# Side-chain requirements of a minibinder for an MKRN2 opposite strand protein-like domain

A surface that mixes proline-rich loops with charged and polar side chains poses a chemical problem: a binder has to cover nonpolar patches while compensating any polar group it takes out of water. Here that surface belongs to the MKRN2 opposite strand protein-like C-terminal domain-containing protein from Caenogastropoda, and the binder has 63 residues. All structures and binding changes are computational predictions, not observations.

Target sequence, possibly one domain of the protein: MHRQPPTSSNSPLWPDLKCFQHCDRNANIMCCCVPLVCPLCRQDTSVTPMRIPPYILPSPFIASNKARCSIVLKPTLGDFVRNYTHTADLHIGVTDSRGCCHDFDEEGFHVGGIWQQCLAIPMVTQTSLQGGLTPSSWDHSLGIFADPNNWTVQRYHERDRNCFDFVLQFLCYAGLQQVLGHKVLADKEVFCHEFLQQRTHKASQYVNLYRRVLNEGYVLDVAKF

Starting binder sequence: VRVFKASSFFFLLFYFYQVDDYTIFVFFDDDGDFEVASFENDEEGEEEEEEFRRRYLGDDDDD

Each candidate makes one or more swaps in the baseline, the best binder so far, and is compared with it. The first baseline is the starting design, which has no reliably predicted position on the target.

## The binder's sheet and flanking segments

The first candidate combines Y15→L in strand 1, F28→Q in strand 2 and F52→Y in helix 2. With these in place, the binder is predicted to hold the target more loosely. Two aromatic rings leave the sheet, but neither design docks convincingly, so no contact can account for the decline.

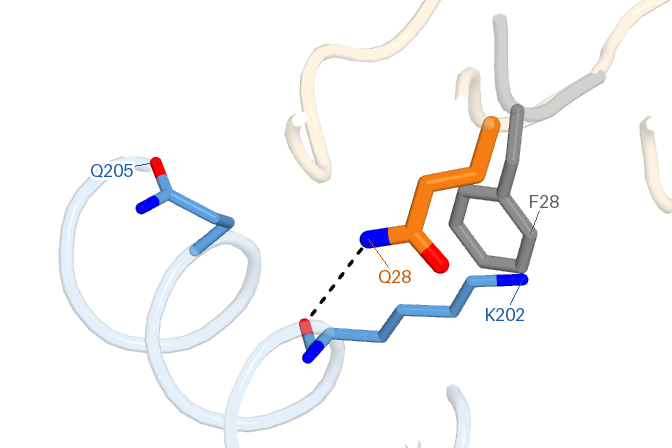
F28→Q near target K202 and Q205, with the old binder laid onto the new pose; in the close-ups the old side chain is gray, the new one orange and target residues blue. These views use one predicted model apiece and draw its polar contacts as dashes; the description keeps to bonds found in a majority of the models.

For L13→F in strand 1, the modelled interface is likely about as good as the baseline's. The larger hydrophobic side chain leaves the binding mode unresolved, and the swap is dropped.

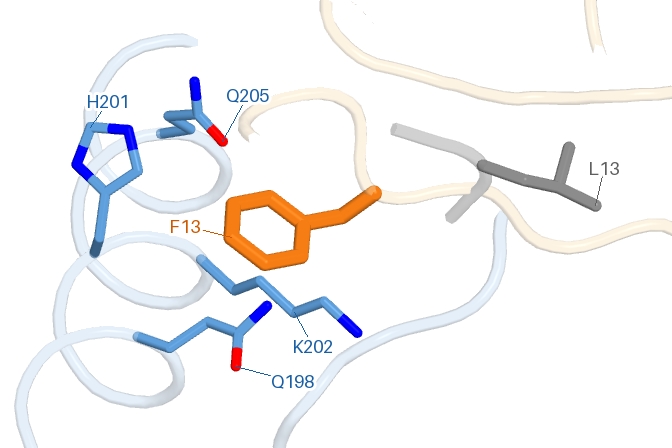
L13→F with target Q198, H201, K202 and Q205.

A6→R in helix 1 probably makes little difference to predicted affinity. A long, positive side chain replaces a methyl group without settling the binder on the target. The baseline stands.

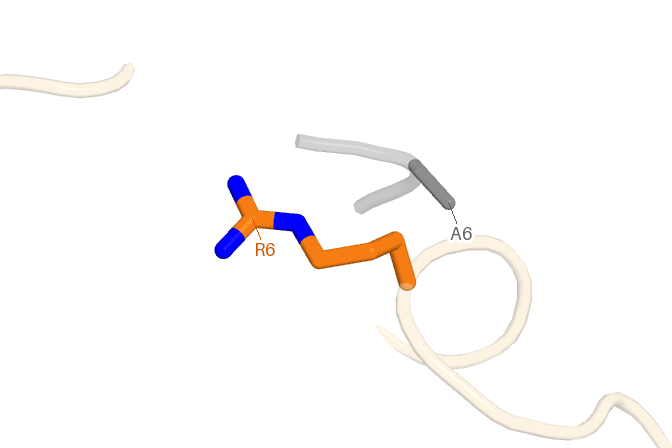
A6→R, with the old binder laid onto the new pose and no target residue near enough to draw.

The candidate carrying Y17→L in strand 1, D20→K in the following loop and F39→D in strand 3 seems, by prediction, to bind less strongly than the baseline. It removes two rings and reverses a charge. Its placement remains uncertain, so the loss has no structural explanation.

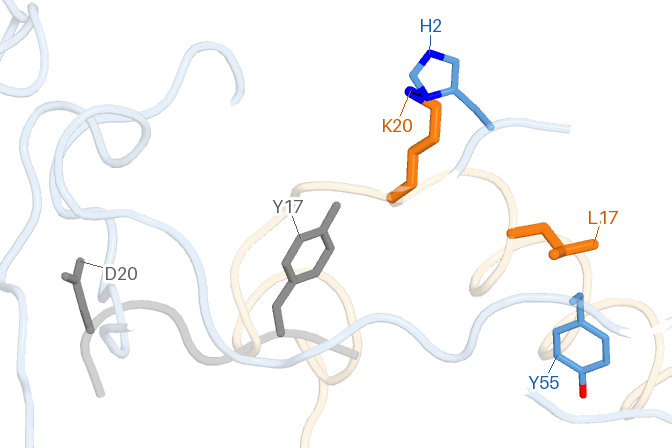
Y17→L and D20→K with target H2 and Y55, the old binder laid onto the new pose.

With F11→R in a loop, Y22→E in strand 2 and D33→E in strand 3, the binder is expected to attach more loosely. Charged side chains replace two aromatic ones, but again there is no dependable complex to interpret. The starting design remains the baseline.

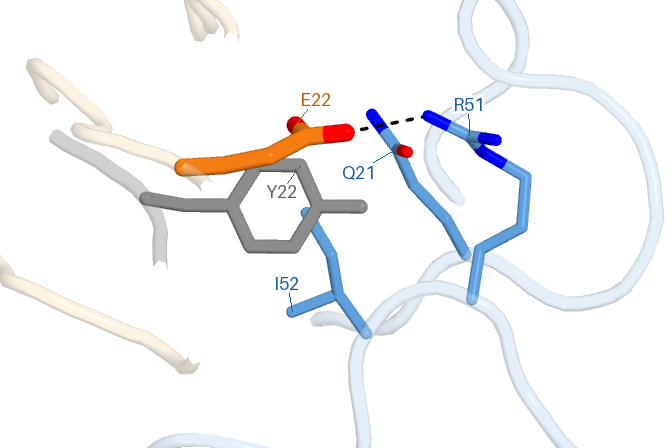
Y22→E with target Q21, R51 and I52.

## The target helix around Q205

For A6→R, Y22→H and G32→D together, the computed interface is likely better than the baseline's. A defined binding mode now appears. In strand 3, binder D32 hydrogen-bonds to target H201 and Q205, offering a carboxylate to their polar groups where glycine has no side chain. Binder H22 rests against target I52, while binder R6 makes no lasting contact.

Because A6→R alone changes little, the other two swaps are the more plausible contributors, although neither is tested separately. All three pass into the new baseline.

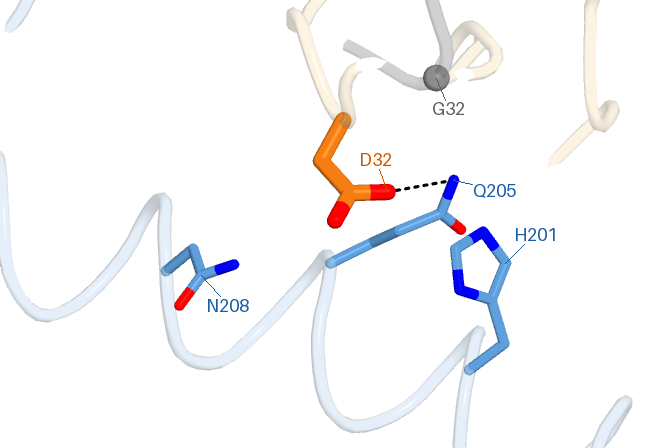
G32→D with target H201, Q205 and N208.

Pairing F28→H with Y56→W in helix 2 points to a loss of predicted affinity. In the baseline, binder F28 lies against target Q205 and L209, and binder Y56 against target F225. The candidate no longer docks reliably. Histidine may be too polar beside the leucine, or tryptophan too bulky beside the phenylalanine; the pair does not distinguish these possibilities.

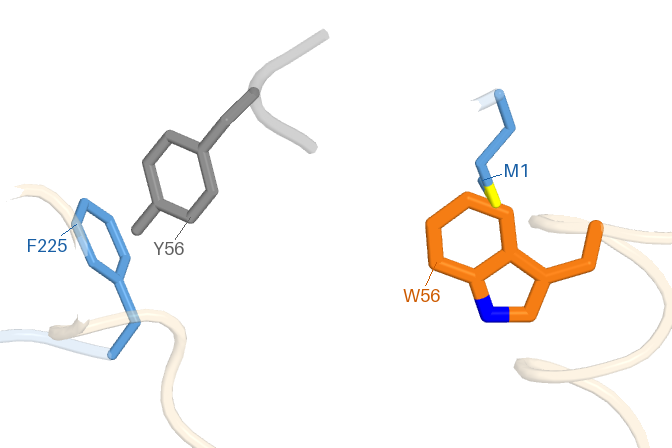
Y56→W with target M1 and F225, the variant laid onto the earlier design's pose.

The candidate with F28→Y and F39→I also appears to bind less strongly in the model. Its binding mode is again undefined. Binder F39 only grazes target F225 in the baseline, whereas position 28 gains a hydroxyl near nonpolar target L209. Glutamine, histidine and tyrosine at position 28 all occur in poorer candidates, which suggests a preference for phenylalanine, but each comes with other swaps.

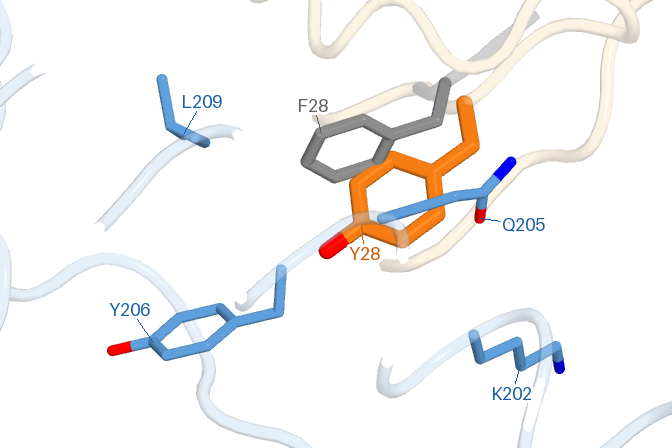
F28→Y with target K202, Q205, Y206 and L209.

Once Q18→D in strand 1, F34→Y in strand 3 and E49→N in helix 2 are introduced, predicted binding is looser. The binder again has no dependable placement. Binder Q18 and E49 lack persistent target contacts in this baseline, but F34 sits against target M30, L57, L209 and D221. An added hydroxyl could be costly in this largely hydrophobic setting, though the other swaps may contribute. None of these three candidates displaces the baseline.

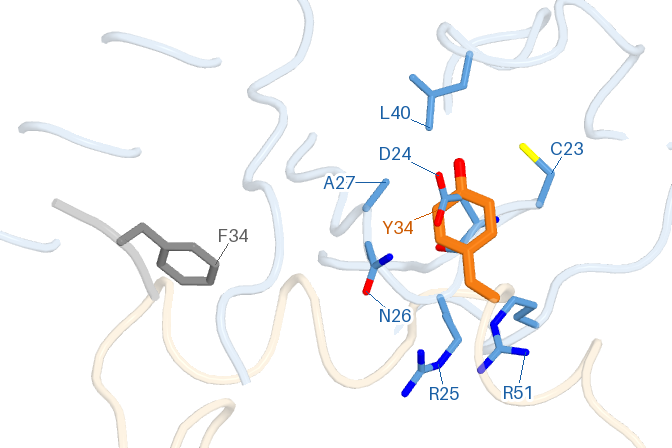
F34→Y with target C23, D24, R25, N26, A27, L40 and R51, the variant laid onto the earlier design's pose.

## The surface around target D221 and K202

For I24→V in strand 2 with E35→R in strand 3, the modelled interface is likely far better than the baseline's. Binder E35 forms a salt bridge with target K224, but also holds its negative charge close to target D221. R35 gives up the lysine, pairs with D221 and lies against target F225. The smaller binder V24 keeps contact with target Y55 and loses target I52.

The binder also shifts. Its F10 reaches target Q198 and its F11 and L12 reach target P60, while its F28 and D32 leave target Q205. Turning repulsion into attraction is a plausible source of the gain, but it cannot be separated from the valine swap or the movement. Both swaps are carried forward.

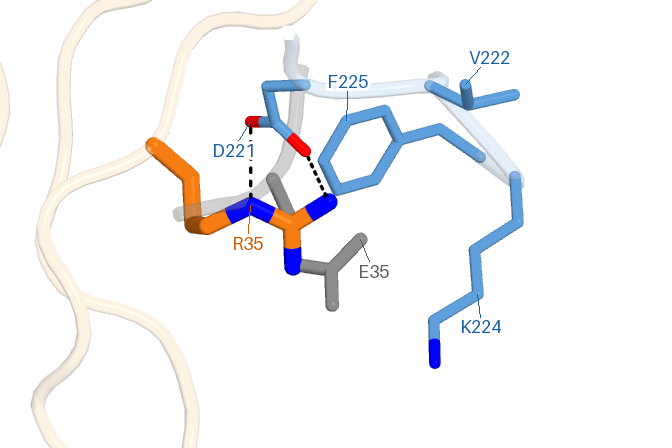
E35→R with target D221, V222, K224 and F225.

L12→D in strand 1 signals a gain in predicted affinity. The leucine contacts target P58 and P60, whereas the aspartate forms a salt bridge with target K202. Binder F14 now covers target P58 and S59, and binder F11 moves from target P60 to F225. Binder F10 loses target Q198, and binder V19 loses target P53.

The exchange probably pays because it adds a charge pair while a nearby ring takes over the proline surface. This candidate becomes the baseline.

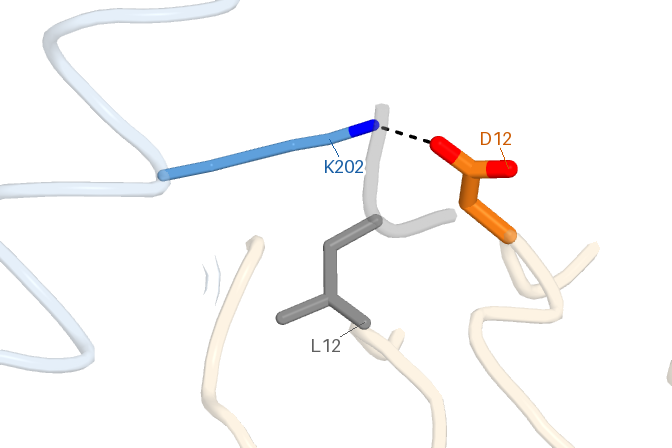
L12→D with target K202, the old binder laid onto the new pose.

## The target's proline-rich loops

Made alone, Y17→L seems to give weaker modelled binding than the baseline. Binder Y17 lies against target P5, P6 and Y55 and hydrogen-bonds to the backbone of target I56. Leucine keeps Y55 and reaches P58, but loses the N-terminal prolines and the hydrogen bond.

Nearby, binder F16 and Q18 lose their hydrogen bonds to target R3 and H2, and binder F14 leaves target P58. New hydrogen bonds, from binder Y15 to the target P58 backbone and from binder D32 to target H201, evidently do not compensate. Tyrosine probably fits because it offers both a flat face for proline rings and a far-reaching hydroxyl. The swap is discarded.

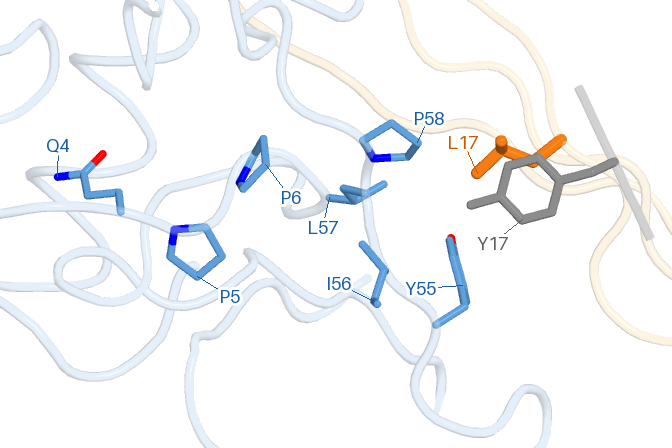
Y17→L with target Q4, P5, P6, Y55, I56, L57 and P58.

With the adjacent swaps F16→Y, Y17→T and Q18→S, the binder is predicted to grip the target more loosely. In the baseline, binder F16 covers target M1 and H2 and forms a backbone hydrogen bond with target R3, while binder Q18 hydrogen-bonds to H2. Neither replacement keeps a stable contact, and T17 only brushes target Y55.

The binder shifts, gaining contacts with target P53, Q205 and F225 but loosening its hold on target K202, P58 and S59. Threonine's hydroxyl is probably too close to the backbone to stand in for tyrosine's, although the loss cannot be assigned to one swap. The baseline is kept.

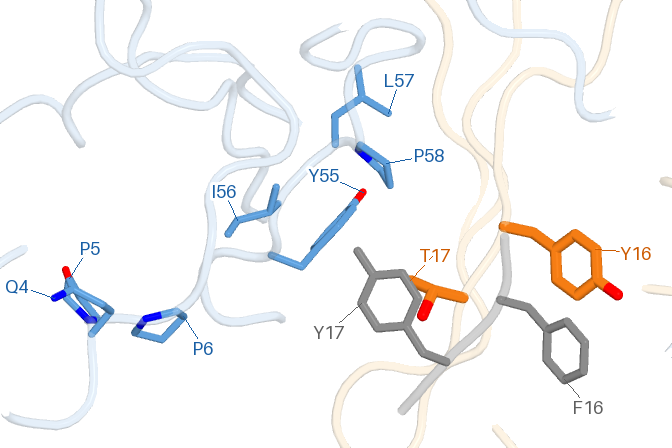
Y17→T and F16→Y with target Q4, P5, P6, Y55, I56, L57 and P58.

## The region around target Q21, R25 and N28

For R2→Q in helix 1 with S38→Y in strand 3, the computed interface is likely far worse than the baseline's. Binder S38 hydrogen-bonds to target Q21, while binder R2 has no regular partner on the target. The candidate loses its defined binding mode. A large ring in a space suited to serine is the likelier cause, though this is an inference from a double swap. Neither is retained.

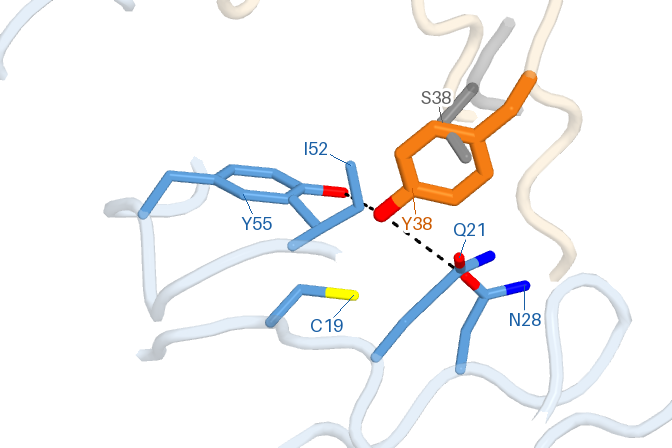
S38→Y with target C19, Q21, N28, I52 and Y55.

V36→I in strand 3 points to a large loss of predicted affinity. Both residues contact target N28, M30 and L57 and keep a backbone hydrogen bond to N28; isoleucine also reaches target C19. The local contacts therefore do not explain the decline.

Farther away, binder D12 no longer packs against target K202, binder Q18 loses its hydrogen bond to target H2, and the backbone bond with target R3 passes from binder F16 to Q18. The extra carbon may disturb the seating of the whole sheet. Valine stays.

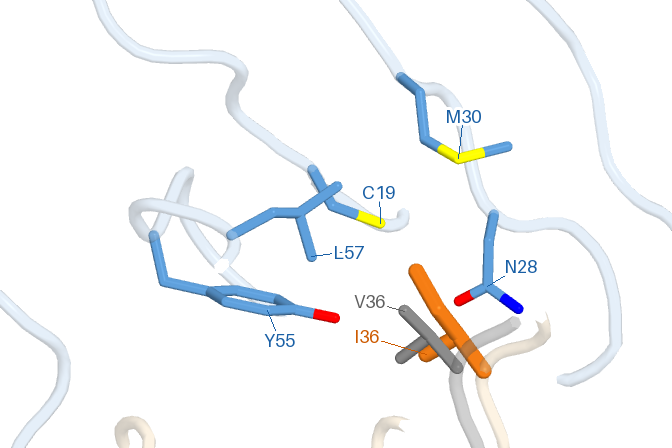
V36→I with target C19, N28, M30, Y55 and L57.

The E48→K candidate, altered in helix 2, appears to bind far less strongly in the model. Binder E48 forms a salt bridge with target R25, whereas lysine carries the same charge as arginine and finds no stable partner. The binder shifts, its V26 and F28 gaining target L57 and Q205 while its F16, Y17 and Q18 lose contacts with target R3, P5 and H2. The salt bridge thus probably helps position the binder as a whole, and the swap is rejected.

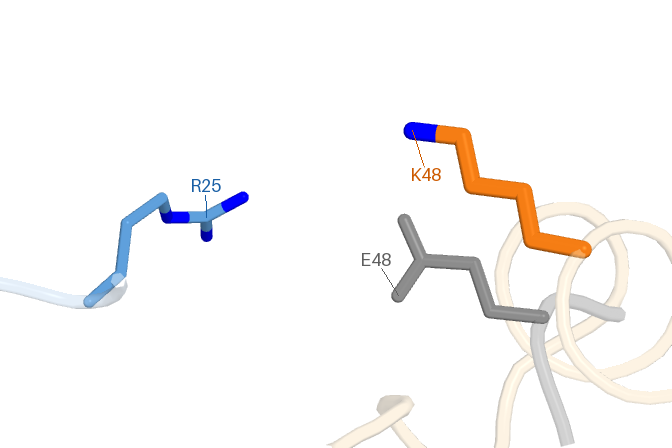
E48→K with target R25.

## The assembled interface

The best design overall is the baseline established by L12→D, which also carries A6→R, Y22→H, I24→V, G32→D and E35→R. It is predicted to bind far better than the starting design, with a confidently modelled interface.

Final binder sequence: VRVFKRSSFFFDLFYFYQVDDHTVFVFFDDDDDFRVASFENDEEGEEEEEEFRRRYLGDDDDD

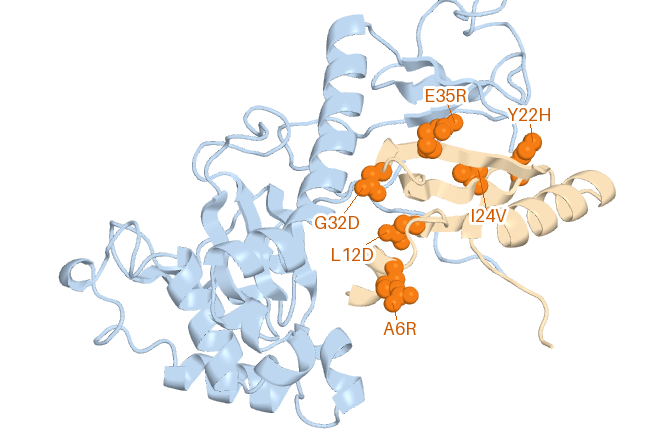
The whole final complex, with the target pale blue, the binder pale orange and side chains that differ from the start as orange spheres.

The predictions favor a hydrophobic sheet bordered by complementary charges. Single swaps support an acidic binder residue at position 12 for target K202 and at position 48 for target R25. They also support tyrosine at 17, against the target's P5, P6, Y55 and I56 backbone, and a compact valine at 36, against target N28, M30 and L57.

With less direct evidence, the models favor binder arginine at 35 for target D221, a small hydrogen-bonding residue at 38 for target Q21, and aspartate at 32 beside target H201 and K202. Binder phenylalanines at 14, 16, 28 and 34 cover, respectively, the target's P58–P60 loop, its N-terminus, K202, and the L57, Y206 and L209 patch. Binder F11, F27, F52 and Y56 gather around target F225.

The changes to avoid, on these predictions, are like charges facing target R25 or D221, extra bulk at binder positions 36 and probably 38, and loss of the tyrosine at 17. More polar replacements for binder F28 and F34 also look unfavorable, although they are tested only alongside other swaps.